Mutating a nanobody against a Macrococcus phage tail assembly chaperone

The surface this nanobody covers on phage tail assembly chaperone G from Macrococcus consists mainly of two helical stretches and the loop that follows the first. It mixes hydrophobic side chains with several acidic ones, and all three CDRs reach it.

Target sequence: MRKINLITDLEKGTKKEFTSSFTKGSLAMRALKIGKAFEDMPEGVTPDIELIDELADVVAESYNGQFTKEEMLDGIDAPELFEILMEQLQSIFAKKEVSDTTKDFLDKKNK

Starting nanobody: QVQLVESGGGLVQPGRSLRLSCAASGYTLILQRIAWYRQAPGKQRELVASIKSSGSADYADSVKGRFTISRDNGKNTVYLQMNSLKPEDTAVYYCNVHLMGYWGQGTQVTVSS

The two are predicted to dock like this:
């Protein structure tokens, strides 16, 4: 089960935990493409803003309408944003249980 | 939070082998390019090898044919098999997740007779 903690009231410092138990396969395919784009970036290059924006879209959509992209982006302190978004991307494919089918899919996707 | 732990370093004679491990916790390595870097005293850190989520690997010219990077996504671990070690390979070896500020503590490799 995936989780994200967002600030929902900046003045009060209120945080809320959101969870996601389901991610559409079409969204997971977009996540893989984004992940490959980041893998292919040269060392030391600042990630392209458009790619980060696509990453934010995928992460927000993976929580199934519990918040908007803008609410998510405004709920994360700026220095933590990229790391949190990348952790969230990876979490789409993290498993509580080991599945031979899931492992086979992920291992074969990039061959 | 996210931790990377390198292990497997040591003191070995030239021509011998070592296998380094980089185990991650709090972060899933499945979709990430992972790299091994090394730093000898007084020198800049240099890329040694990297491996993409596909298994595609790249190597520095100085280690090609001698070192092999691999990953076991089920164990959330990346390995560096170092064969035919030379005194020039003496360094602290670090693993790093591409584009992220996550570095391990390093593991010392010393190649000396």
């Amino acid at each position: 089960m995936r989780k994200i903690n967002l600030i929902t009231d900046l003045e009060k410092g209120t945080k809320k935990e959101f969870t996601s138990s389901f991610t559409k396969g079409s969204l997971a395919m977009r996540a893989l493409k984004i992940g490959k784009a980041f893998e292919d970036m040269p060392e030391g290059v600042t990630p392209d803003i458009e790619l980060i924006d696509e990453l934010a879209d995928v992460v927000a959509e993976s929580y199934n309408g519990q918040f908007t992209k803008e609410e998510m982006l405004d709920g994360i302190d700026a220095p933590e944003l990229f790391e949190i978004l990348m952790e969230q991307l990876q979490s789409i494919f993290a498993k509580k249980e080991v599945s031979d089918t899931t492992k086979d899919f992920l291992d074969k996707k990039n061959k | 939070q996210v931790q990377l732990v390198e292990s497997g370093g040591g003191l070995v004679q030239p021509g011998r082998s070592l296998r380094l491990s980089c185990a991650a916790s709090g972060y899933t390595l499945i979709l990430q390019r992972i790299a091994w870097y090394r730093q000898a005293p007084g020198k800049q850190r240099e890329l040694v090898a990297s491996i993409k989520s596909s298994g595609s690997a790249d190597y520095a010219d100085s280690v090609k044919g001698r070192f092999t990077i691999s990953r076991d996504n089920g164990k959330n671990t990346v390995y560096l098999q170092m064969n035919s070690l030379k005194p020039e390979d003496t360094a602290v070896y670090y693993c790093n997740v591409h584009l992220m500020g996550y570095w391990g503590q390093g593991t010392q490799v010393t190649v000396s007779s």

All structures and outcomes here come from computation, and none has been checked by experiment. Numbering is sequential along each chain, with no antibody scheme applied. Each variant is compared with the working design, meaning the best one up to that point.

The first variant combines L31I in CDR1 with G101S in CDR3, and it is predicted to improve binding. Binder L31 lies against target L32, Q90 and F93. Isoleucine keeps L32, F93 and the backbone hydrogen bond to Q90, and also reaches target G35, where the absence of a side chain leaves room on the helix. Binder G101 only grazes target E83, whereas serine hydrogen bonds to it through both backbone and hydroxyl. Binder I30 and Q32 gain hydrogen bonds too. Either mutation could be responsible, and both enter the working design.

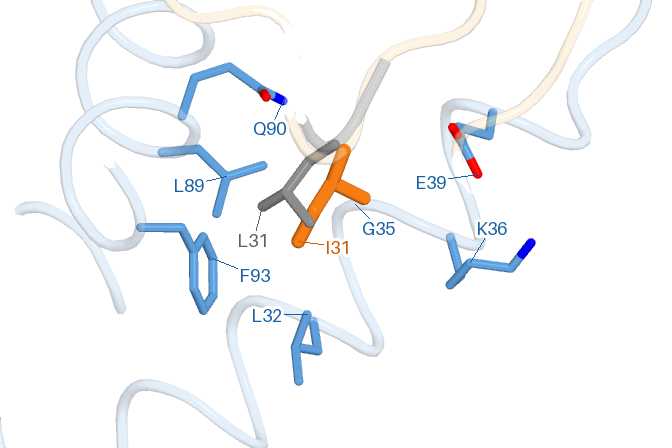
L31I near target L32, G35, Q90 and F93, with the old side chain in gray, the new one in orange and target residues in blue. Dashes in these pictures mark polar contacts in a single prediction; the text counts only contacts that most of the models share.

K52R, in CDR2, is predicted to be neutral. The lysine rests against target E39 and forms a salt bridge with D40. Arginine does the same and adds a hydrogen bond to the E39 backbone, but it also brings its positive charge near target K36. The gain and the repulsion may cancel, and the working design keeps lysine.

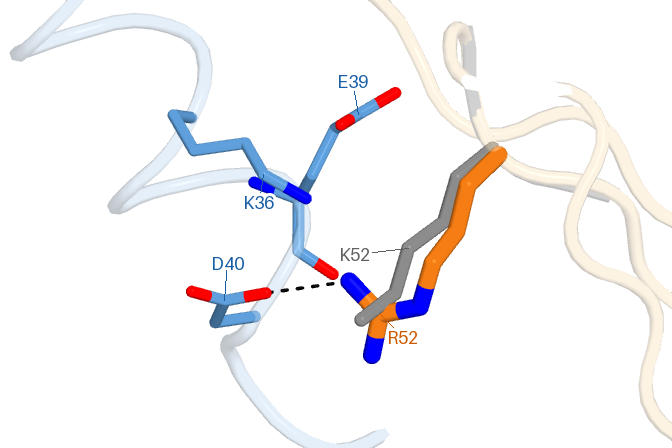
K52R beside target K36, E39 and D40.

K52N makes the nanobody less likely to bind, by the model. Asparagine still touches target E39, but it is short and uncharged, and the salt bridge to D40 disappears. CDR1 also loses its backbone hydrogen bonds to target Q90. Together with the arginine result, this suggests that a long, positive side chain suits the position.

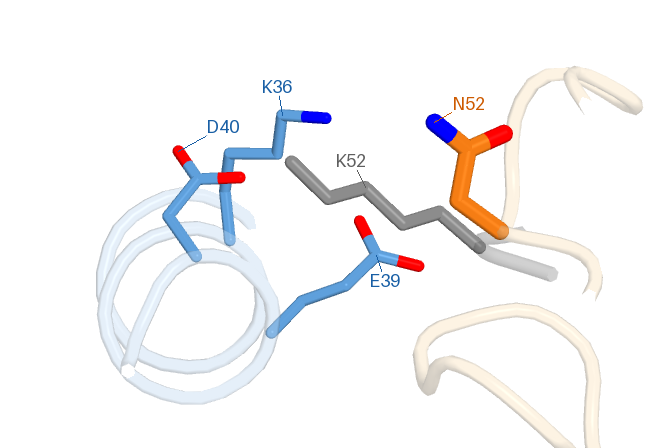
K52N with target K36, E39 and D40.

Pairing K52H with S53M is predicted to be strongly deleterious. The model cannot place this variant reliably, so there are no new contacts to read. Histidine is shorter than lysine and mostly neutral, making it a poor partner for target D40, and methionine lacks the hydroxyl that binder S53 offers to target E39. Either loss might contribute.

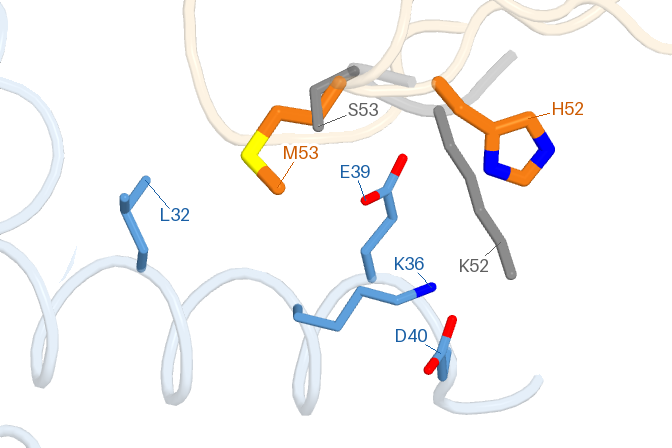
K52H and S53M near target L32, K36, E39 and D40.

L99M and Y102I, both in CDR3, are together predicted to impair binding. Binder L99 sits against target F38 and F82, while methionine keeps F82 but trades F38 for M41 and P47. Binder Y102 leans on target E83 and hydrogen bonds to E87, and isoleucine holds on to neither. The CDR1 backbone bonds to target Q90 go as well, so the cost cannot be pinned on one change.

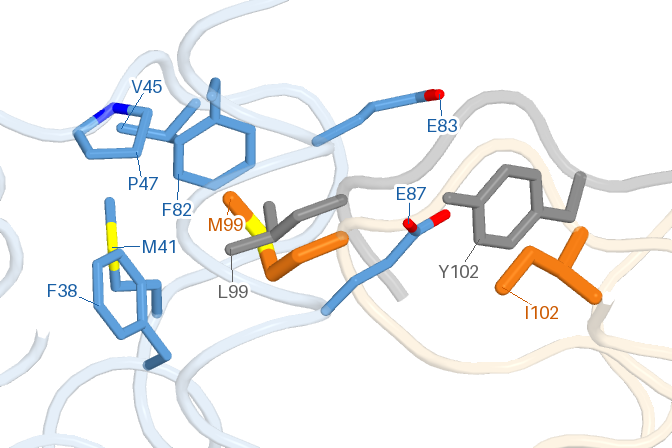
L99M and Y102I among target F38, M41, P47, F82, E83 and E87.

K52R with S53Q leaves predicted binding about where it was. Arginine now forms salt bridges with both target E39 and D40. Glutamine gives up the serine's side-chain hydrogen bond to E39 and reaches over to target L32. In CDR1, the backbone bonds to target Q90 pass from binder I30 and I31 to G26 and T28. This looks like an even exchange of contacts, and the pair is not carried forward.

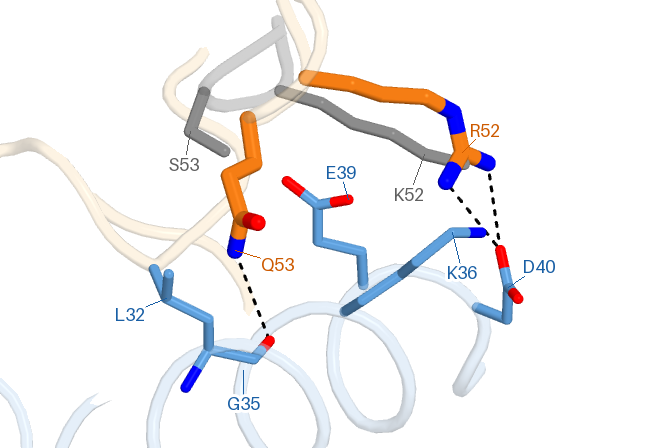
K52R and S53Q with target L32, K36, E39 and D40.

T28L, in CDR1, is predicted to be beneficial. Threonine and leucine both touch target A94, and a larger, wholly nonpolar side chain may cover that alanine better. Next door, binder Y27 gains contact with target M86, although binder Q32 loses a hydrogen bond to target Q90. The benefit may therefore come partly from how the loop settles. L28 joins I31 and S101 in the working design.

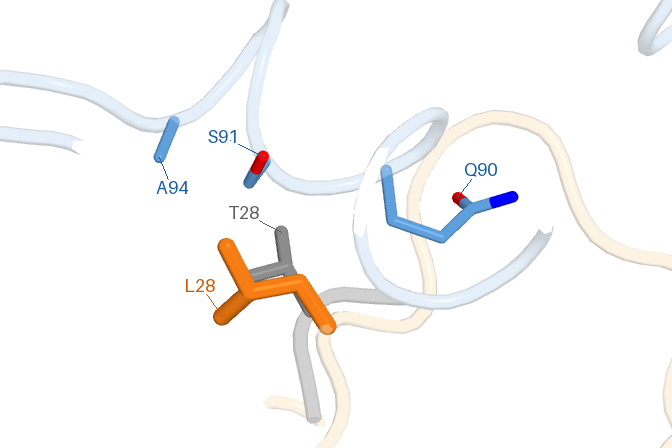
T28L next to target Q90, S91 and A94.

With I31R, the model finds the nanobody much less likely to bind. Isoleucine fills a largely nonpolar spot formed by target L32, G35, K36 and F93. Arginine loses G35, F93 and the backbone bond to target Q90, and puts its charge close to that of K36. Poorer packing and repulsion probably add up.

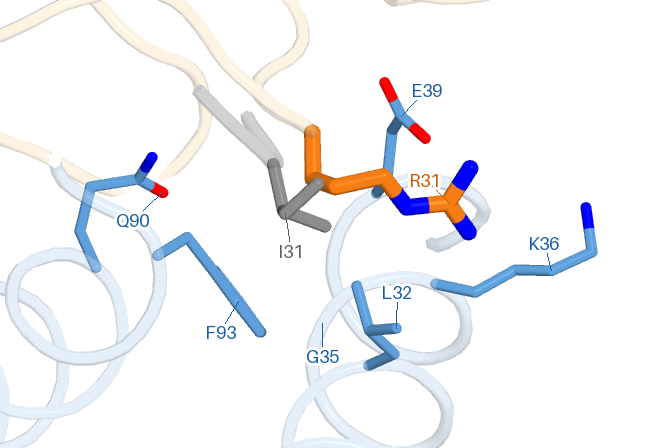
I31R among target L32, G35, K36, Q90 and F93.

H98N, in CDR3, is predicted to impair binding. The histidine lies against target E39 and E43, hydrogen bonding to the E43 side chain and the M41 backbone. Asparagine can make hydrogen bonds too, but here it only brushes the target, and binder R33 also loses contacts with E39. The smaller side chain seems unable to span the loop as the ring does.

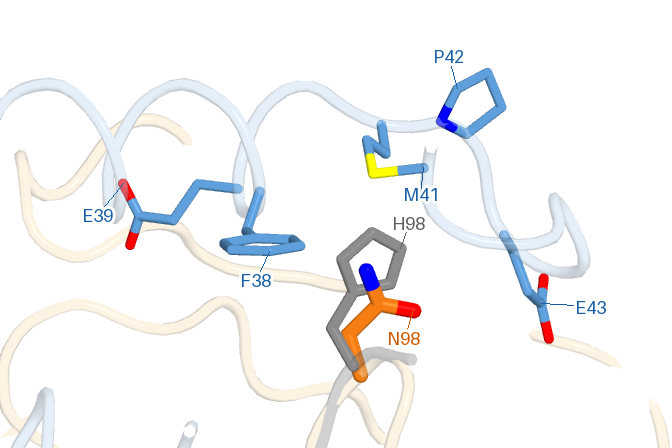
H98N facing target F38, E39, M41 and E43.

The prediction for Q32I, in CDR1, is strongly deleterious. Binder Q32 hydrogen bonds through its backbone to target E39, while isoleucine lacks that bond and rests on target Q90. Binder Y27 comes away from target M86 and E87, and binder I30 loses its bond to Q90. Since these losses involve the backbone and neighbors, the branched side chain may be changing the shape of the loop.

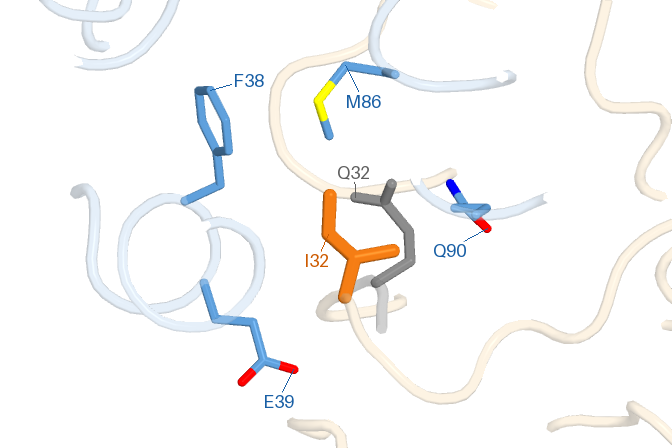
Q32I with target F38, E39, M86 and Q90.

Combining L99V and S101R makes binding less likely, by the model. Valine still meets target F38 and M41 but, being shorter than leucine, no longer reaches F82. Arginine might seem a natural partner for target E83, yet it makes no lasting contact, and the serine's hydrogen bond is lost. Each mutation removes something, and their shares cannot be separated.

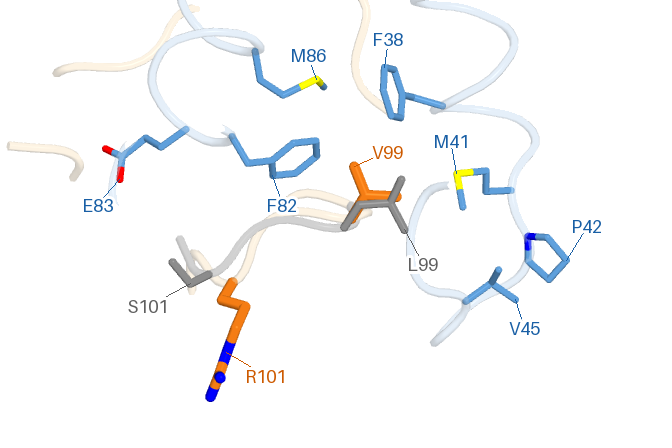
L99V and S101R near target F38, M41, F82 and E83.

L28P together with K52T is predicted to impair binding severely. Proline still touches target A94, but it restricts the backbone, which may be why neighboring binder Y27 loses target M86 and Q90. Threonine, like asparagine earlier, keeps contact with target E39 and forfeits the salt bridge to D40. The damage could arise in either loop or in both.

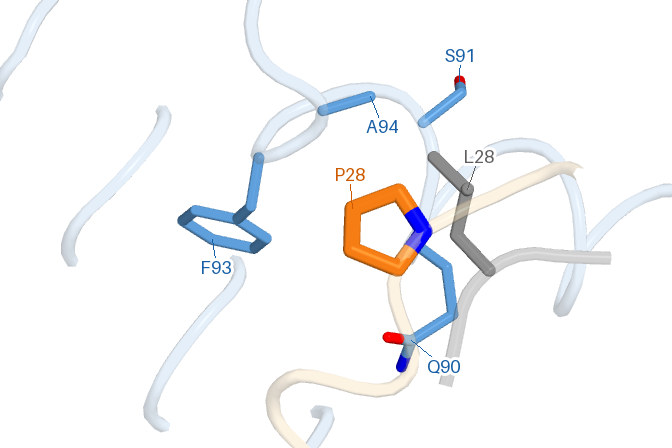
L28P beside target Q90, S91, F93 and A94.

I34V in CDR1, combined with K52R, is predicted to improve binding. Neither isoleucine nor valine at binder position 34 has a persistent target contact, so any effect there is presumably indirect. Arginine keeps the salt bridge to target D40, adds packing against that residue and hydrogen bonds to the E39 backbone, this time without coming close to target K36. K52R alone was neutral, but that was before T28L, so the gain cannot be assigned to either mutation. Both go into the working design.

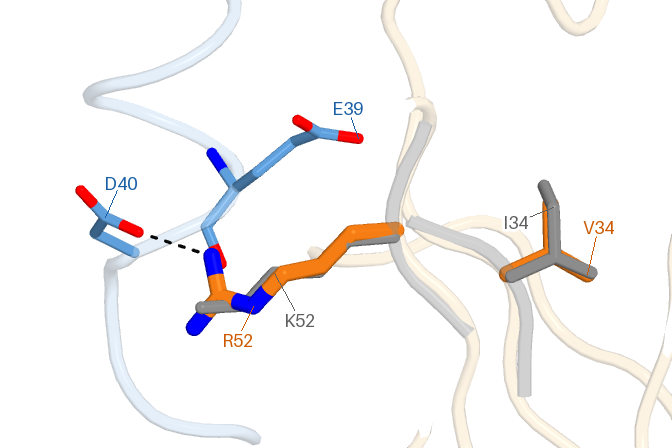
I34V and K52R with target E39 and D40.

The variant carrying Q32R and L99T is far less likely to bind, by the model. No trustworthy arrangement of the complex emerges, so only the old contacts offer clues. Threonine is small and polar for the patch of target F38, M41 and F82 that leucine covers. Arginine may unsettle the stretch of CDR1 whose backbone bonds to target E39.

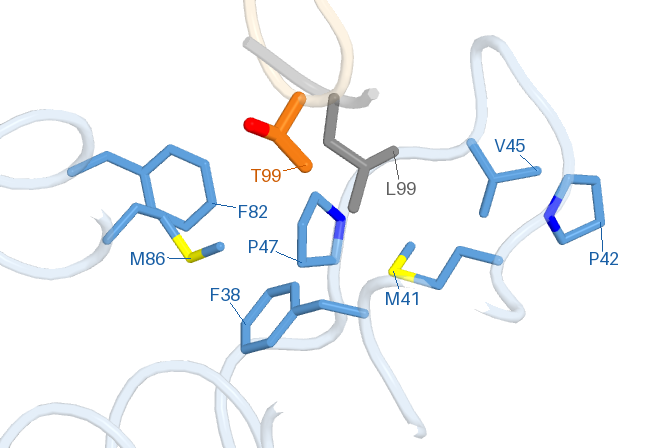
L99T among target F38, M41, F82 and M86.

Y27F, in CDR1, is predicted to be strongly deleterious. Tyrosine lies across target M86, E87 and Q90, and phenylalanine keeps E87 and Q90 but loses M86. Further along, binder I30 loses its backbone bond to Q90, and binder I31 slides from target L32 and G35 toward L89 and Q90. The hydroxyl may help position the loop, but it has no evident hydrogen bond to the target, so the contacts do not fully explain so large an effect.

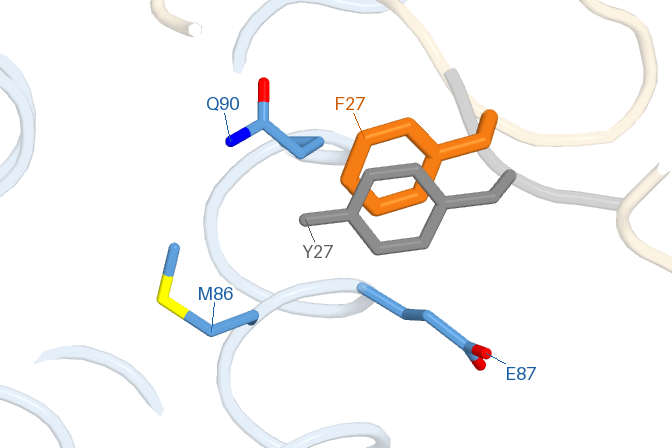
Y27F against target M86, E87 and Q90.

For Y102L, the model predicts impaired binding. The tyrosine now rests on target E83, whereas leucine finds no stable contact, and adjacent binder S101 loses its hydrogen bond to the same glutamate. Isoleucine also failed to engage from this position, which suggests that aliphatic side chains lack the reach or polarity for this acidic patch.

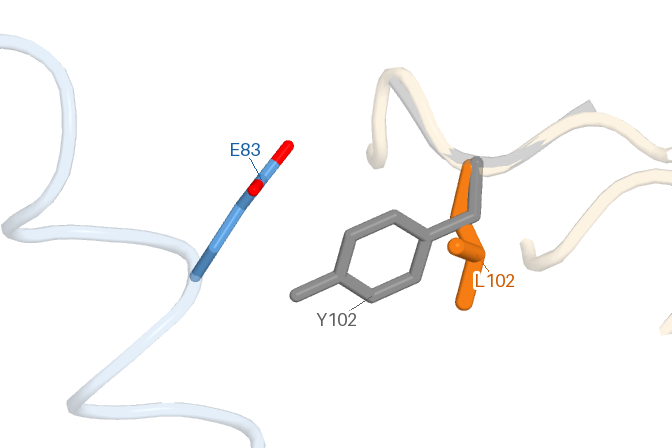
Y102L next to target E83.

Y27W plus I31Q is predicted to impair binding greatly. Tryptophan holds target M86 but loses E87 and Q90. Glutamine retains target F93 and the backbone bond to Q90 but leaves L32 and G35, as might be expected of a polar group at a nonpolar site. The hydrogen bonds from binder Q32 to target E39 and from binder S101 to target E83 also vanish. Either mutation could be the main cause.

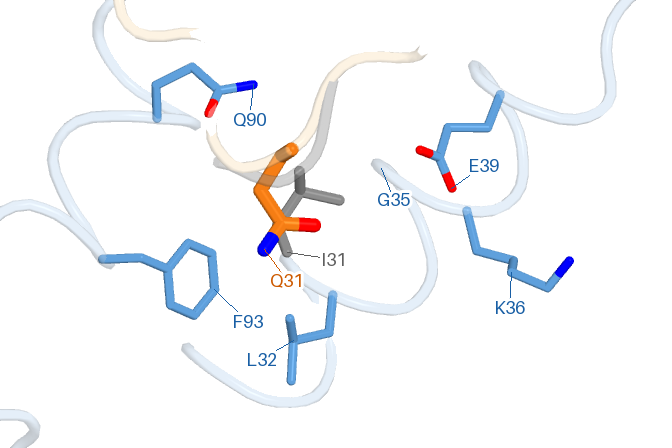
I31Q near target L32, G35, Q90 and F93.

Y27R leaves the nanobody much less likely to bind, by the model. Arginine abandons the tyrosine's place on target M86, E87 and Q90 and touches A94, forming no salt bridge despite the nearby acids. Binder L28 loses its own contact with A94, and binder I31 again leaves target L32 and G35. This supports the idea that tyrosine helps seat the rest of CDR1.

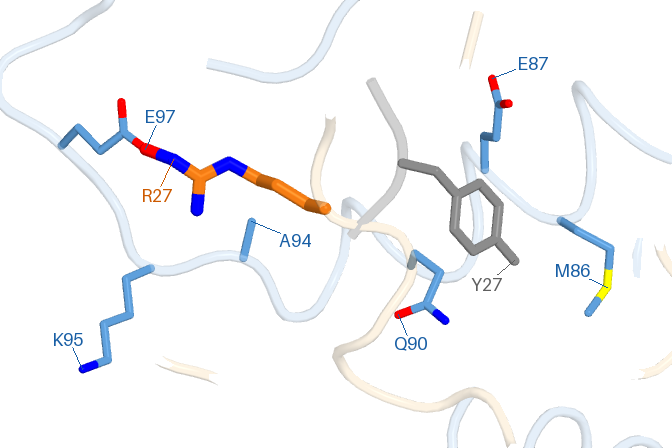
Y27R with target M86, E87, Q90 and A94.

H98E is predicted to be highly deleterious. The histidine's hydrogen bonds to target M41 and E43 are lost, and a negative charge now sits close to E43. Binder L99 also loses M41, and binder S101 its bond to target E83. Repulsion on top of the missing bonds would explain why glutamate costs more than asparagine did.

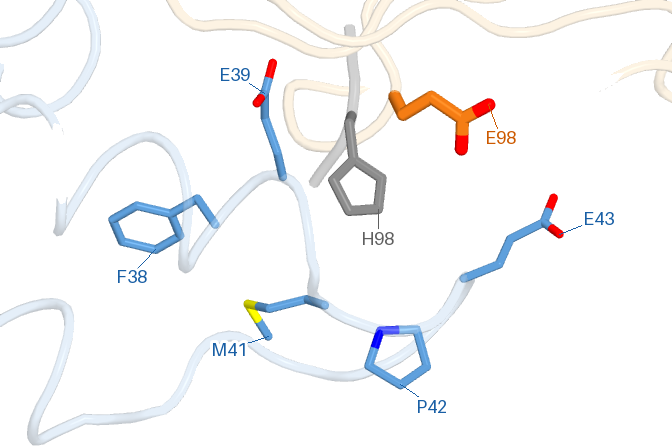
H98E facing target E39, M41 and E43.

The best design overall carries T28L, L31I, I34V, K52R and G101S. By the model it is far more likely to bind than the starting nanobody, and its interface is predicted with confidence.

Final nanobody: QVQLVESGGGLVQPGRSLRLSCAASGYLLIIQRVAWYRQAPGKQRELVASIRSSGSADYADSVKGRFTISRDNGKNTVYLQMNSLKPEDTAVYYCNVHLMSYWGQGTQVTVSS

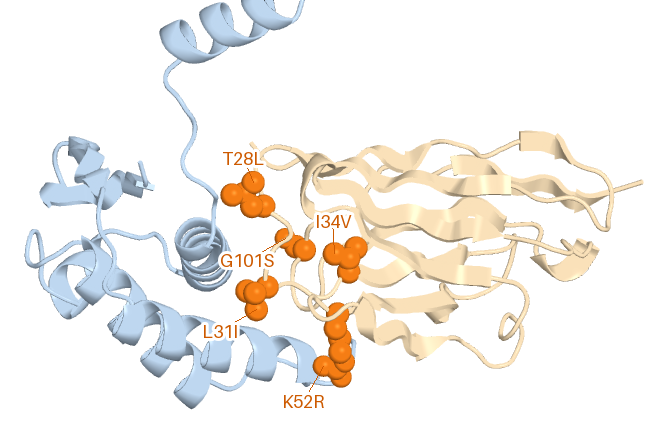
The final complex, with the target in pale blue, the nanobody in pale orange and side chains that differ from the start as orange spheres.

Against this target, the predictions favor a CDR1 that bridges the two helices with closely fitting side chains. That means tyrosine at binder position 27 across target M86, E87 and Q90, leucine at 28 on target A94, and a hydrophobic residue such as isoleucine at 31 against target L32, G35 and F93. Glutamine at 32 appears to help the loop keep its backbone bonds to target E39 and Q90. In CDR3, binder L99 and M100 cover the nonpolar patch of target F38, M41, F82 and M86.

Around the target's acidic residues, the predictions favor well-placed hydrogen bond donors. These are arginine or lysine at binder position 52 for target D40, histidine at 98 for target E43 and the M41 backbone, and serine at 101, with tyrosine packing beside it, for target E83. Binder S53 bonds to target E39, though glutamine is tolerated there alongside R52. Binder R33 and framework Y37 add further hydrogen bonds, but like M100 they are never varied.

The predictions argue against polar or charged residues at binder position 31, shorter ones at 99, neutral ones at 52, an acid at 98 and aliphatic replacements at 102. They also discourage changing Y27, even to phenylalanine. Although the surface is acidic, positive charge is no general remedy: every variant with arginine at 27, 31, 32 or 101 is predicted to bind less well, and the arginine that is kept has a specific carboxylate to pair with.